User: The target is a DUF4327 domain-containing protein from Phormidium, and the binder is a nanobody, numbered sequentially along its chain.

Target sequence: MNHQVIHPMVKVQRQVRSLVDSEIVKPGDRIWKIAFLFGDDWTRIKQELLEFEFSMQDPLSELLAVEVWEEEDE

Starting nanobody: QVQLVESGGGLVQAGGSLRLSCAASGRTFSIAVMGWFRQAQGKEREFVATILWDDGDTYYTNSVKGRFTISRDDATNTVYLQMNSLKPEDTAIYYCAALAPDDDDSDNEANFELYWGQGTQVTVSS

The two are predicted to dock like this:
């Protein structure tokens, strides 16, 4: 049985990394610049980012540097 | 608090051009970002182009780079999408969107919500 828990923000990281790799955005760009790109998901992604204490003014490189996402108390 | 009205869609032959417009009204003074998305039949809505209000930077999805241009008219809070060299693959409903606060507190990032227009159909025939 293969049970691998993937933090929801790992999917966001992969999407942002893909945008950087495609040269659509740069690692130094602020999160504002890509938050819009999530479209219908924006409200959820905004809340996730705020819960993990990111500001929309933070550079994308800070988001991409997270190696282990810690879960908050439930 | 922000209403968006798109116009300019229609039927056009491949290789042709269209210009979409989106007029924002209501509480427009704190709009952070405006842009265009599109949704082809059977697909998820996808990003096309965006323009950031604070520095004026523009961003495009790769499939439209060099063919589409987003621009704005600051005086009227209107954004445009000039679509040139249209291909059948560009066929979709095009939505204008804006990121703006839902109340007077534009410093509170939690208040910024995404507002959508009604969509305008673009059909590119081969």
């Amino acid at each position: 049985m293969n049970h691998q828990v993937i933090h929801p923000m790992v999917k966001v990281q992969r999407q942002v990394r893909s945008l950087v790799d495609s040269e659509i955005v740069k690692p130094g760009d602020r999160i504002w610049k890509i938050a819009f790109l999530f479209g219908d998901d924006w409200t959820r992604i905004k809340q996730e980012l705020l819960e993990f204490e990111f500001s929309m003014q933070d550079p994308l490189s800070e988001l991409l540097a997270v190696e282990v996402w810690e879960e908050e108390d439930e | 608090q922000v209403q968006l009205v798109e116009s300019g869609g229609g039927l056009v032959q491949a290789g042709g051009s269209l210009r979409l417009s989106c007029a924002a009204s209501g509480r427009t003074f704190s709009i952070a970002v405006m842009g265009w998305f599109r949704q082809a039949q059977g697909k998820e809505r996808e990003f096309v182009a965006t323009i950031l209000w604070d520095d004026g930077d523009t961003y495009y999805t790769n499939s439209v780079k060099g063919r589409f241009t987003i621009s704005r008219d600051d005086a009227t809070n209107t954004v445009y999408l000039q679509m040139n060299s249209l291909k059948p693959e560009d066929t979709a409903i095009y939505y204008c969107a804006a990121l703006a606060p839902d109340d007077d507190d534009s410093d509170n990032e939690a208040n910024f919500e995404l507002y959508w227009g009604q969509g305008t159909q673009v059909t590119v025939s081969s």

Reply: All structures and changes in binding discussed here are computed predictions, unconfirmed by measurement.

User: In the binder's CDR3, A110 grazes target K46 and L50, while L114 rests against target F36, G39 and W42. Is A110S/L114F predicted to strengthen or weaken binding?

Reply: To weaken it, so the starting design remains the incumbent. No reliable pose emerges, leaving no contacts to explain the loss.

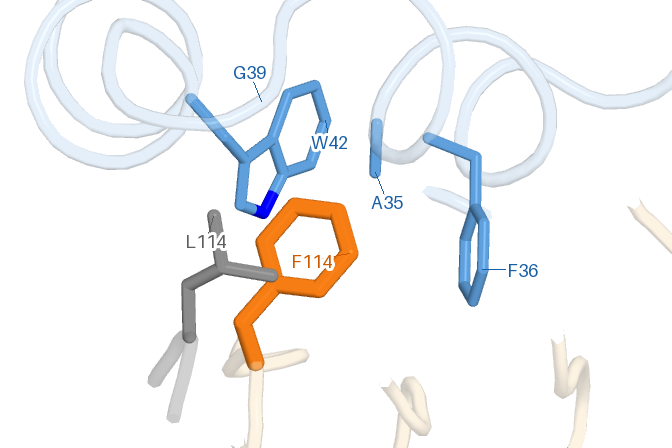
L114F beside target A35, F36, G39 and W42, with the old side chain gray, the new one orange and target residues blue. Only one of the repeated predictions is pictured each time, with dashes for its possible hydrogen bonds; some don't hold up in repeat predictions, and the text doesn't count them.

User: At those same positions, does A110M/L114N give the target a stronger partner?

Reply: No, an equivalent one is predicted, and the incumbent stays. M110 reaches a broad target patch including W42, L49, L50 and F54, and N114 hydrogen-bonds to the backbone of target A35 and G39. Binder D55 loses its salt bridge to target K33, so gains and losses may cancel.

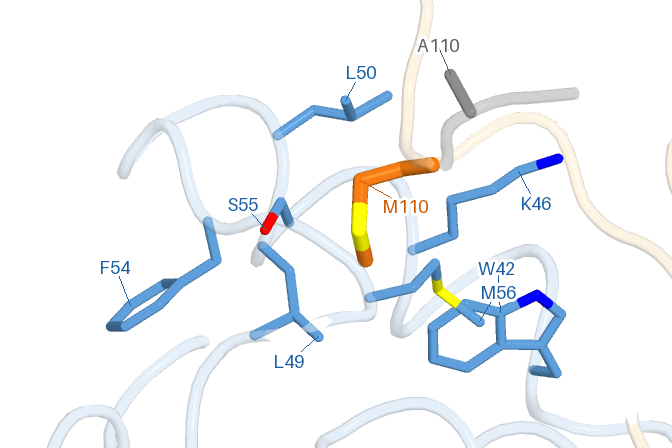
A110M among target W42, K46, L49, L50 and F54 to M56, with the old binder overlaid on the new pose.

User: Binder D57, in CDR2, has no steady contact; F112, in CDR3, touches target W32 and the target's K46 through a backbone hydrogen bond. How does D57R/F112W alter recognition?

Reply: Predicted recognition improves, making this the incumbent. R57 forms a salt bridge with target D29, despite the positive K26 and K33 nearby. W112 stays against target W32, its backbone hydrogen bond now going to W42. Either the charge pair or the larger ring could be responsible.

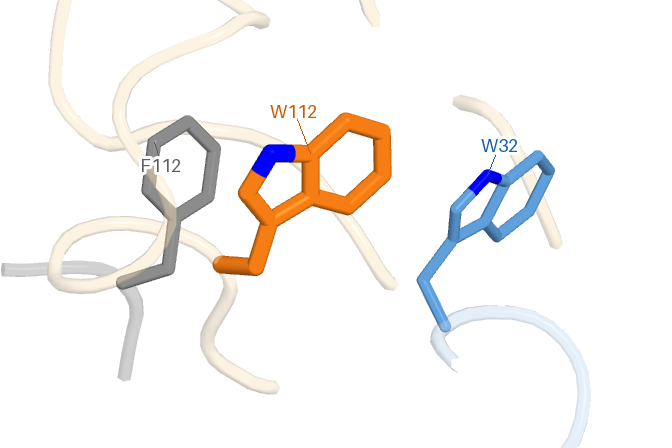
F112W beside target W32.

User: Binder L99, in CDR3, lies against target W32 and A35. Would you keep L99I or drop it?

Reply: Either way, predicted binding doesn't shift, so L99 stays. Isoleucine touches target F36 instead, apparently trading one hydrophobic contact for another.

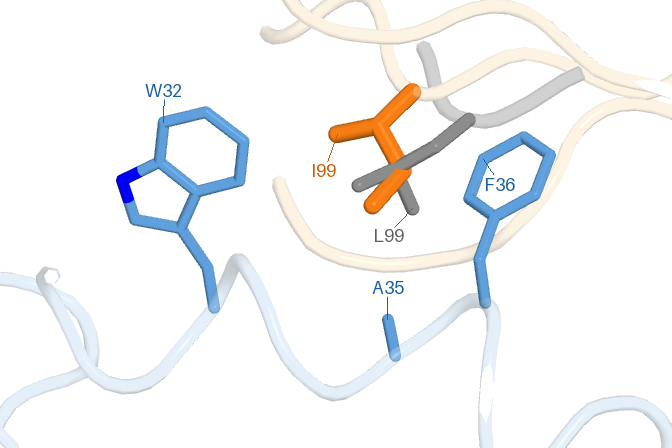
L99I near target W32, A35 and F36.

User: Binder E113, in CDR3, hydrogen-bonds to target T43 and forms a salt bridge with K46. Should E113D strengthen or weaken binding?

Reply: It is predicted to strengthen it and becomes the incumbent. D113 keeps both interactions, while binder W112 gains target Q57 and binder E109 loses hydrogen bonds to target S55 and M56. The shorter acid may reseat the loop, but the contacts offer no clear explanation.

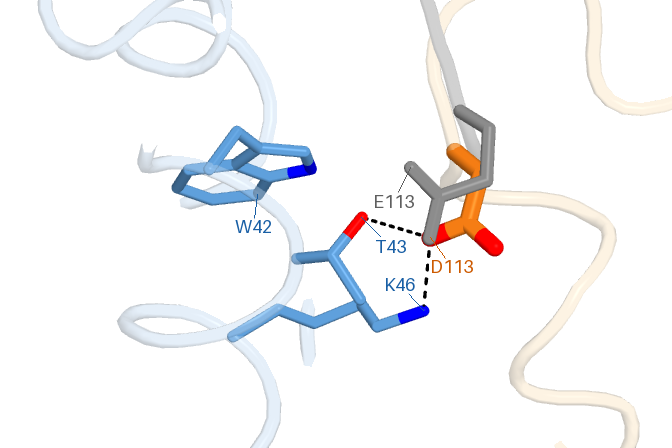
E113D near target W42, T43 and K46.

User: Binder Y59, in CDR2, touches target I24 and hydrogen-bonds to its backbone. Does Y59V make a stronger partner?

Reply: No, a comparable one in the prediction, and Y59 stays. Valine still touches target I24, suggesting the hydrogen bond is dispensable.

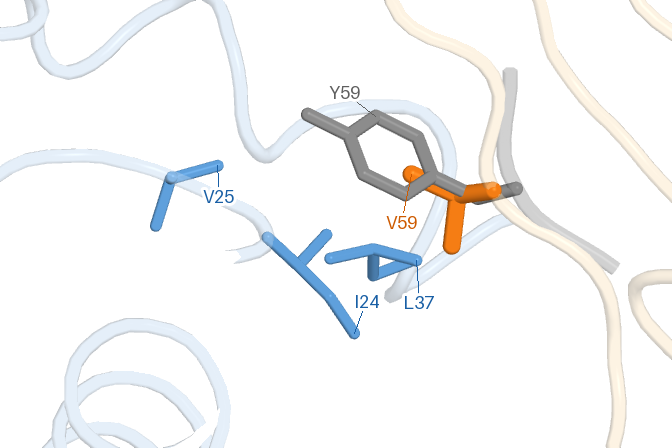
Y59V near target I24, V25 and L37.

User: Binder L52, in CDR2, leans on target K33, and D113 engages target T43 and K46. What does L52F/D113E do to recognition?

Reply: Predicted recognition is unchanged, as is the incumbent. F52 still reaches only target K33, and E113 keeps the same partners. A small benefit from the ring could be masked by undoing E113D.

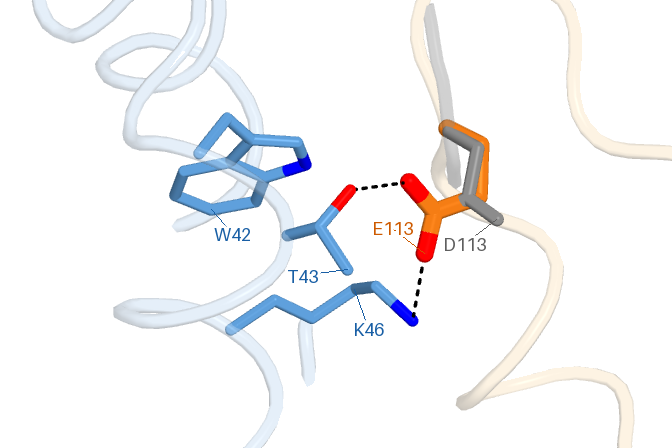
D113E near target W42, T43 and K46.

User: Binder V33, in CDR1, contacts target W32 and F36. Keep V33A or drop it?

Reply: Keep it as the incumbent; predicted binding improves. A33 touches only target F36, but binder D54 now meets target W32, and binder D55 regains its salt bridge with target K33. The smaller side chain may let CDR2 settle closer.

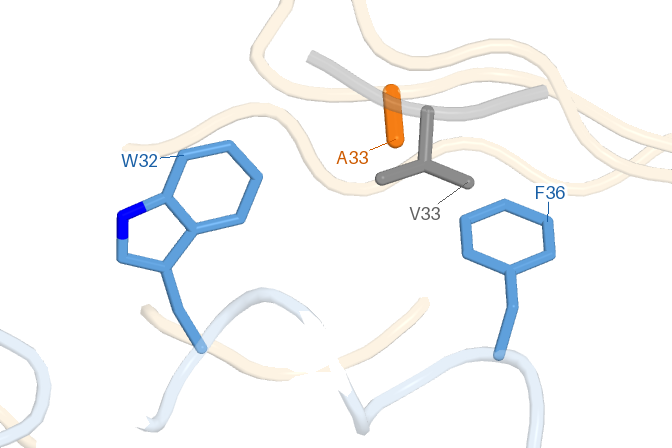
V33A beside target W32 and F36.

User: Binder A33 touches target F36, D113 holds target T43 and K46, and L114 covers target F36, G39 and W42. Is A33G/D113G/L114V predicted to bind more tightly or more weakly?

Reply: Much more weakly, so it is discarded. Both glycines barely reach the target, the salt bridge to K46 disappears, and V114 misses target G39. Trimming three contacting side chains probably removes too much, though their shares cannot be separated.

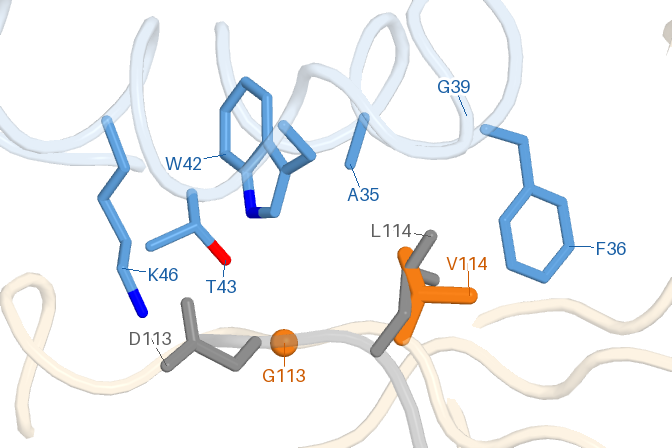
L114V and D113G near target A35, F36, G39, W42, T43 and K46.

User: Binder L52 still rests on target K33, while D103, in CDR3, makes no lasting contact. Does L52W/D103E give a stronger partner?

Reply: Yes, a stronger one is predicted, and it takes over as incumbent. W52 contacts target V25 and K33 and hydrogen-bonds to the K33 backbone. E103 stays clear of the target, so tryptophan, with its broad ring and NH donor, is the likelier cause, though it is not tested alone.

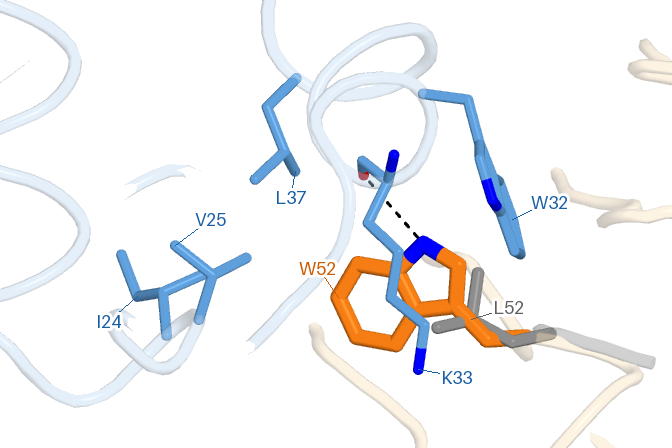
L52W near target I24, V25, W32, K33 and L37.

User: Binder E109, in CDR3, touches target L50 and M56 and hydrogen-bonds to S55 and the M56 backbone; binder D113 pairs with target K46. How does E109P/D113E affect recognition?

Reply: It is predicted to stay about the same, so neither is adopted. P109 exchanges those contacts for a backbone hydrogen bond to target K46, while E113 keeps the salt bridge and adds target T43. The E109 contacts seem replaceable.

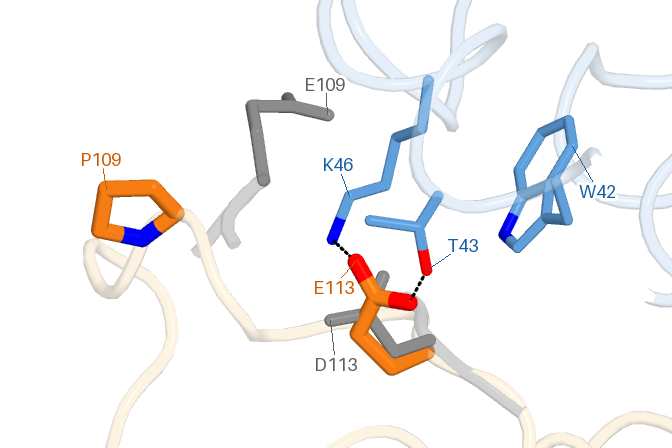
E109P and D113E with target W42, T43 and K46, the old binder overlaid on the new pose.

User: Binder G35, in CDR1, only brushes target F36, and P101 and N111, in CDR3, lack steady contacts. Would you keep G35L/P101F/N111G?

Reply: Yes, predicted binding improves, and this is the new incumbent. L35 packs against target F36, as binder W52 and Y59 now do, although binder A33 and F37 lose that contact. G111 makes a backbone hydrogen bond to target K46, and F101 has no steady partner. Better enclosure of F36 and a more pliable loop are both plausible reasons.

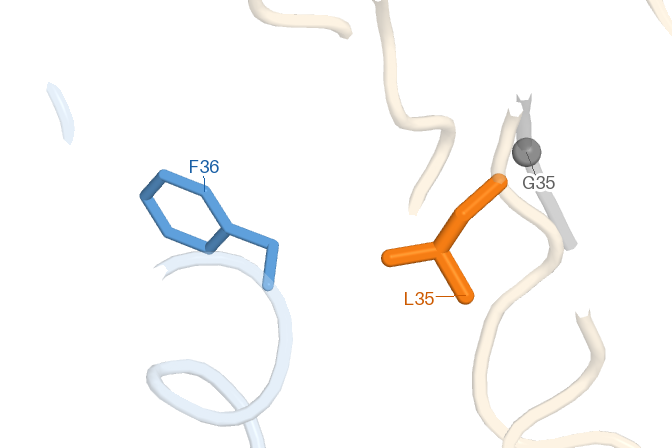
G35L beside target F36.

User: Binder A32, in CDR1, touches target W32, and W52 spans target V25, W32, K33 and F36. Is A32R/W52H expected to strengthen or weaken binding?

Reply: It is predicted to weaken it greatly and is set aside. R32 still meets target W32, but H52 loses target V25, F36 and the backbone hydrogen bond. The smaller ring probably covers too little, though arginine may contribute to the loss.

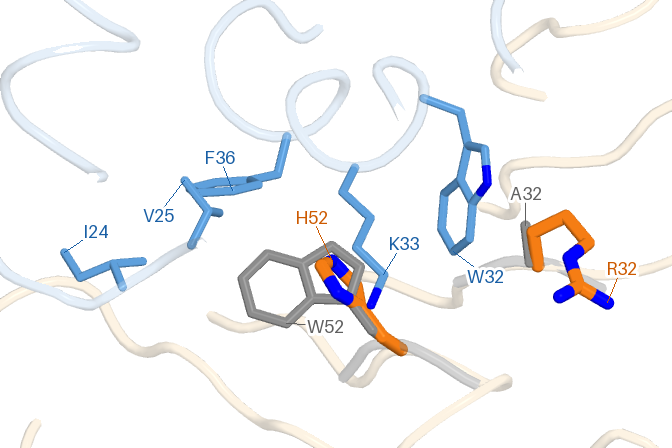
W52H and A32R near target I24, V25, W32, K33 and F36.

User: Binder L35 sits on target F36, D113 pairs with target K46, and L114 lies against target G39 and W42. Does L35K/D113G/L114S make a stronger partner?

Reply: No, a far weaker one is predicted, so the incumbent holds. The pose shifts: K35 still touches target F36, but G113 loses the salt bridge and S114 merely skims F36. Placing a charge against an aromatic ring while removing CDR3 contacts is probably costly.

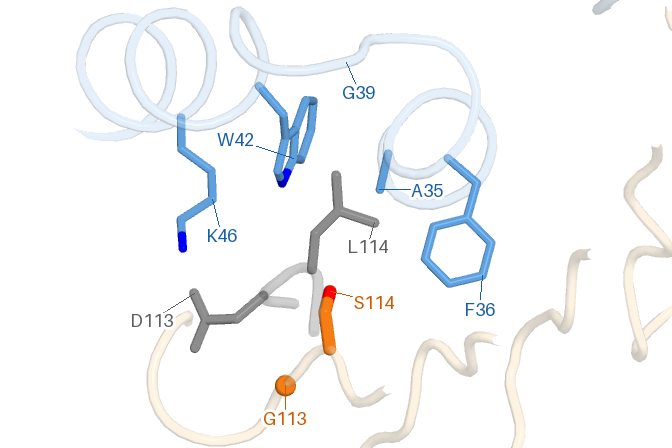
L114S and D113G near target A35, F36, G39, W42 and K46.

User: With binder L35 and L114 back in place and A110 just grazing target K46, how does L35R/A110L/L114W alter recognition?

Reply: Predicted recognition worsens, and the variant is dropped. R35 hydrogen-bonds to the backbone of target F36 and F38, and L110 finds no steady contact. W114 touches target A35, F36 and W42 and hydrogen-bonds to the A35 backbone. These additions may not repay the lost leucine packing, including that of binder L99 on target W42.

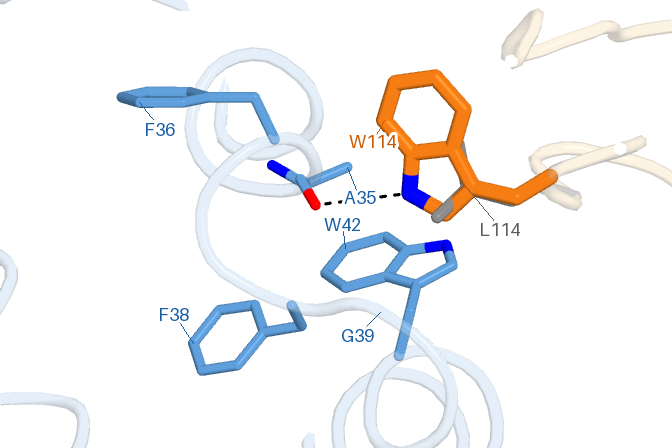
L114W near target A35, F36, F38, G39 and W42.

User: Binder A32 contacts target W32, and L114 contacts target G39 and W42. Keep or drop A32K/L114Y?

Reply: Drop it; predicted binding suffers. K32 still touches target W32, while Y114 keeps leucine's partners and adds hydrogen bonds to the backbone of target A35 and F36. The contacts don't explain the loss, which could come from either replacement.

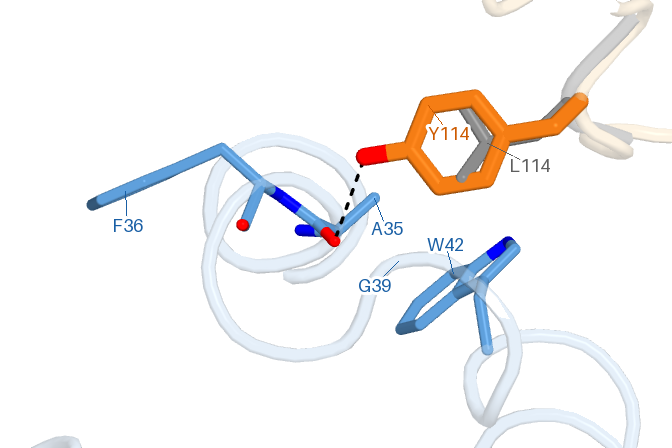
L114Y near target A35, F36, G39 and W42.

User: Binder D54, in CDR2, touches target W32 and forms a salt bridge with K33; binder L114 still meets target G39 and W42. Is D54Y/L114I predicted to strengthen or weaken binding?

Reply: To weaken it sharply, leaving the incumbent in place. There is no trustworthy pose to inspect. Tyrosine cannot supply the salt bridge and isoleucine branches differently, but either explanation is conjecture.

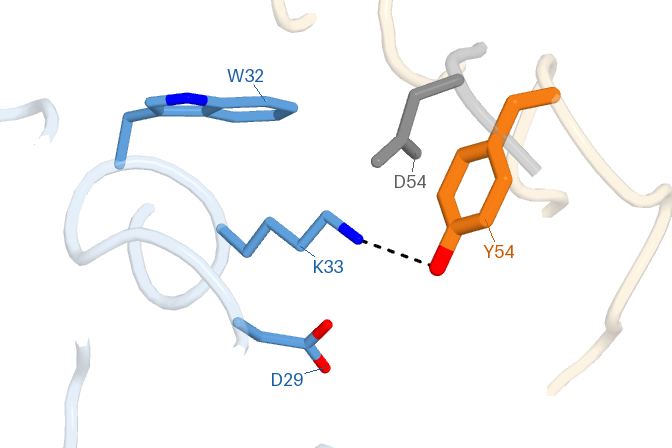
D54Y near target D29, W32 and K33.

User: Which design is best overall?

Reply: The incumbent, carrying V33A/G35L/L52W/D57R/P101F/D103E/N111G/F112W/E113D. Its modelled interface is confident, and it is predicted to bind far better than the start.

Final sequence: QVQLVESGGGLVQAGGSLRLSCAASGRTFSIAAMLWFRQAQGKEREFVATIWWDDGRTYYTNSVKGRFTISRDDATNTVYLQMNSLKPEDTAIYYCAALAFDEDDSDNEAGWDLYWGQGTQVTVSS

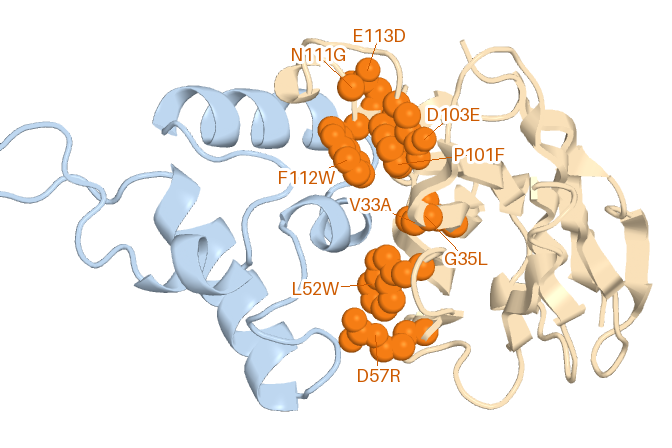
The final complex, with the target pale blue, the binder pale orange and side chains that differ from the start as orange spheres.

User: What does this target want from a binder?

Reply: The predictions favor hydrophobic cover over the target's helical W32, F36 and W42. Binder L35, F47, T50 and Y59 surround F36, while L99 and W112 lie against W32. At binder 52 they favor tryptophan, and at 33 alanine over valine.

Charge pairs flank this core: binder D54 and D55 with target K33, binder R57 with target D29, and binder R45 with target D40. Target K46 is best met by an acid at binder 113, with aspartate ahead in the only isolated comparison.

Leucine remains the choice at binder 114, against target G39 and W42. Every variant changing it fares worse except A110M/L114N, though all carry other replacements. With the same caveat, the predictions discourage positive residues at binder 32 and 35, histidine at 52, tyrosine at 54 and glycine at 113. Binder 59, 99 and 109 appear more forgiving, and extra hydrogen bonds alone do not ensure better predicted binding.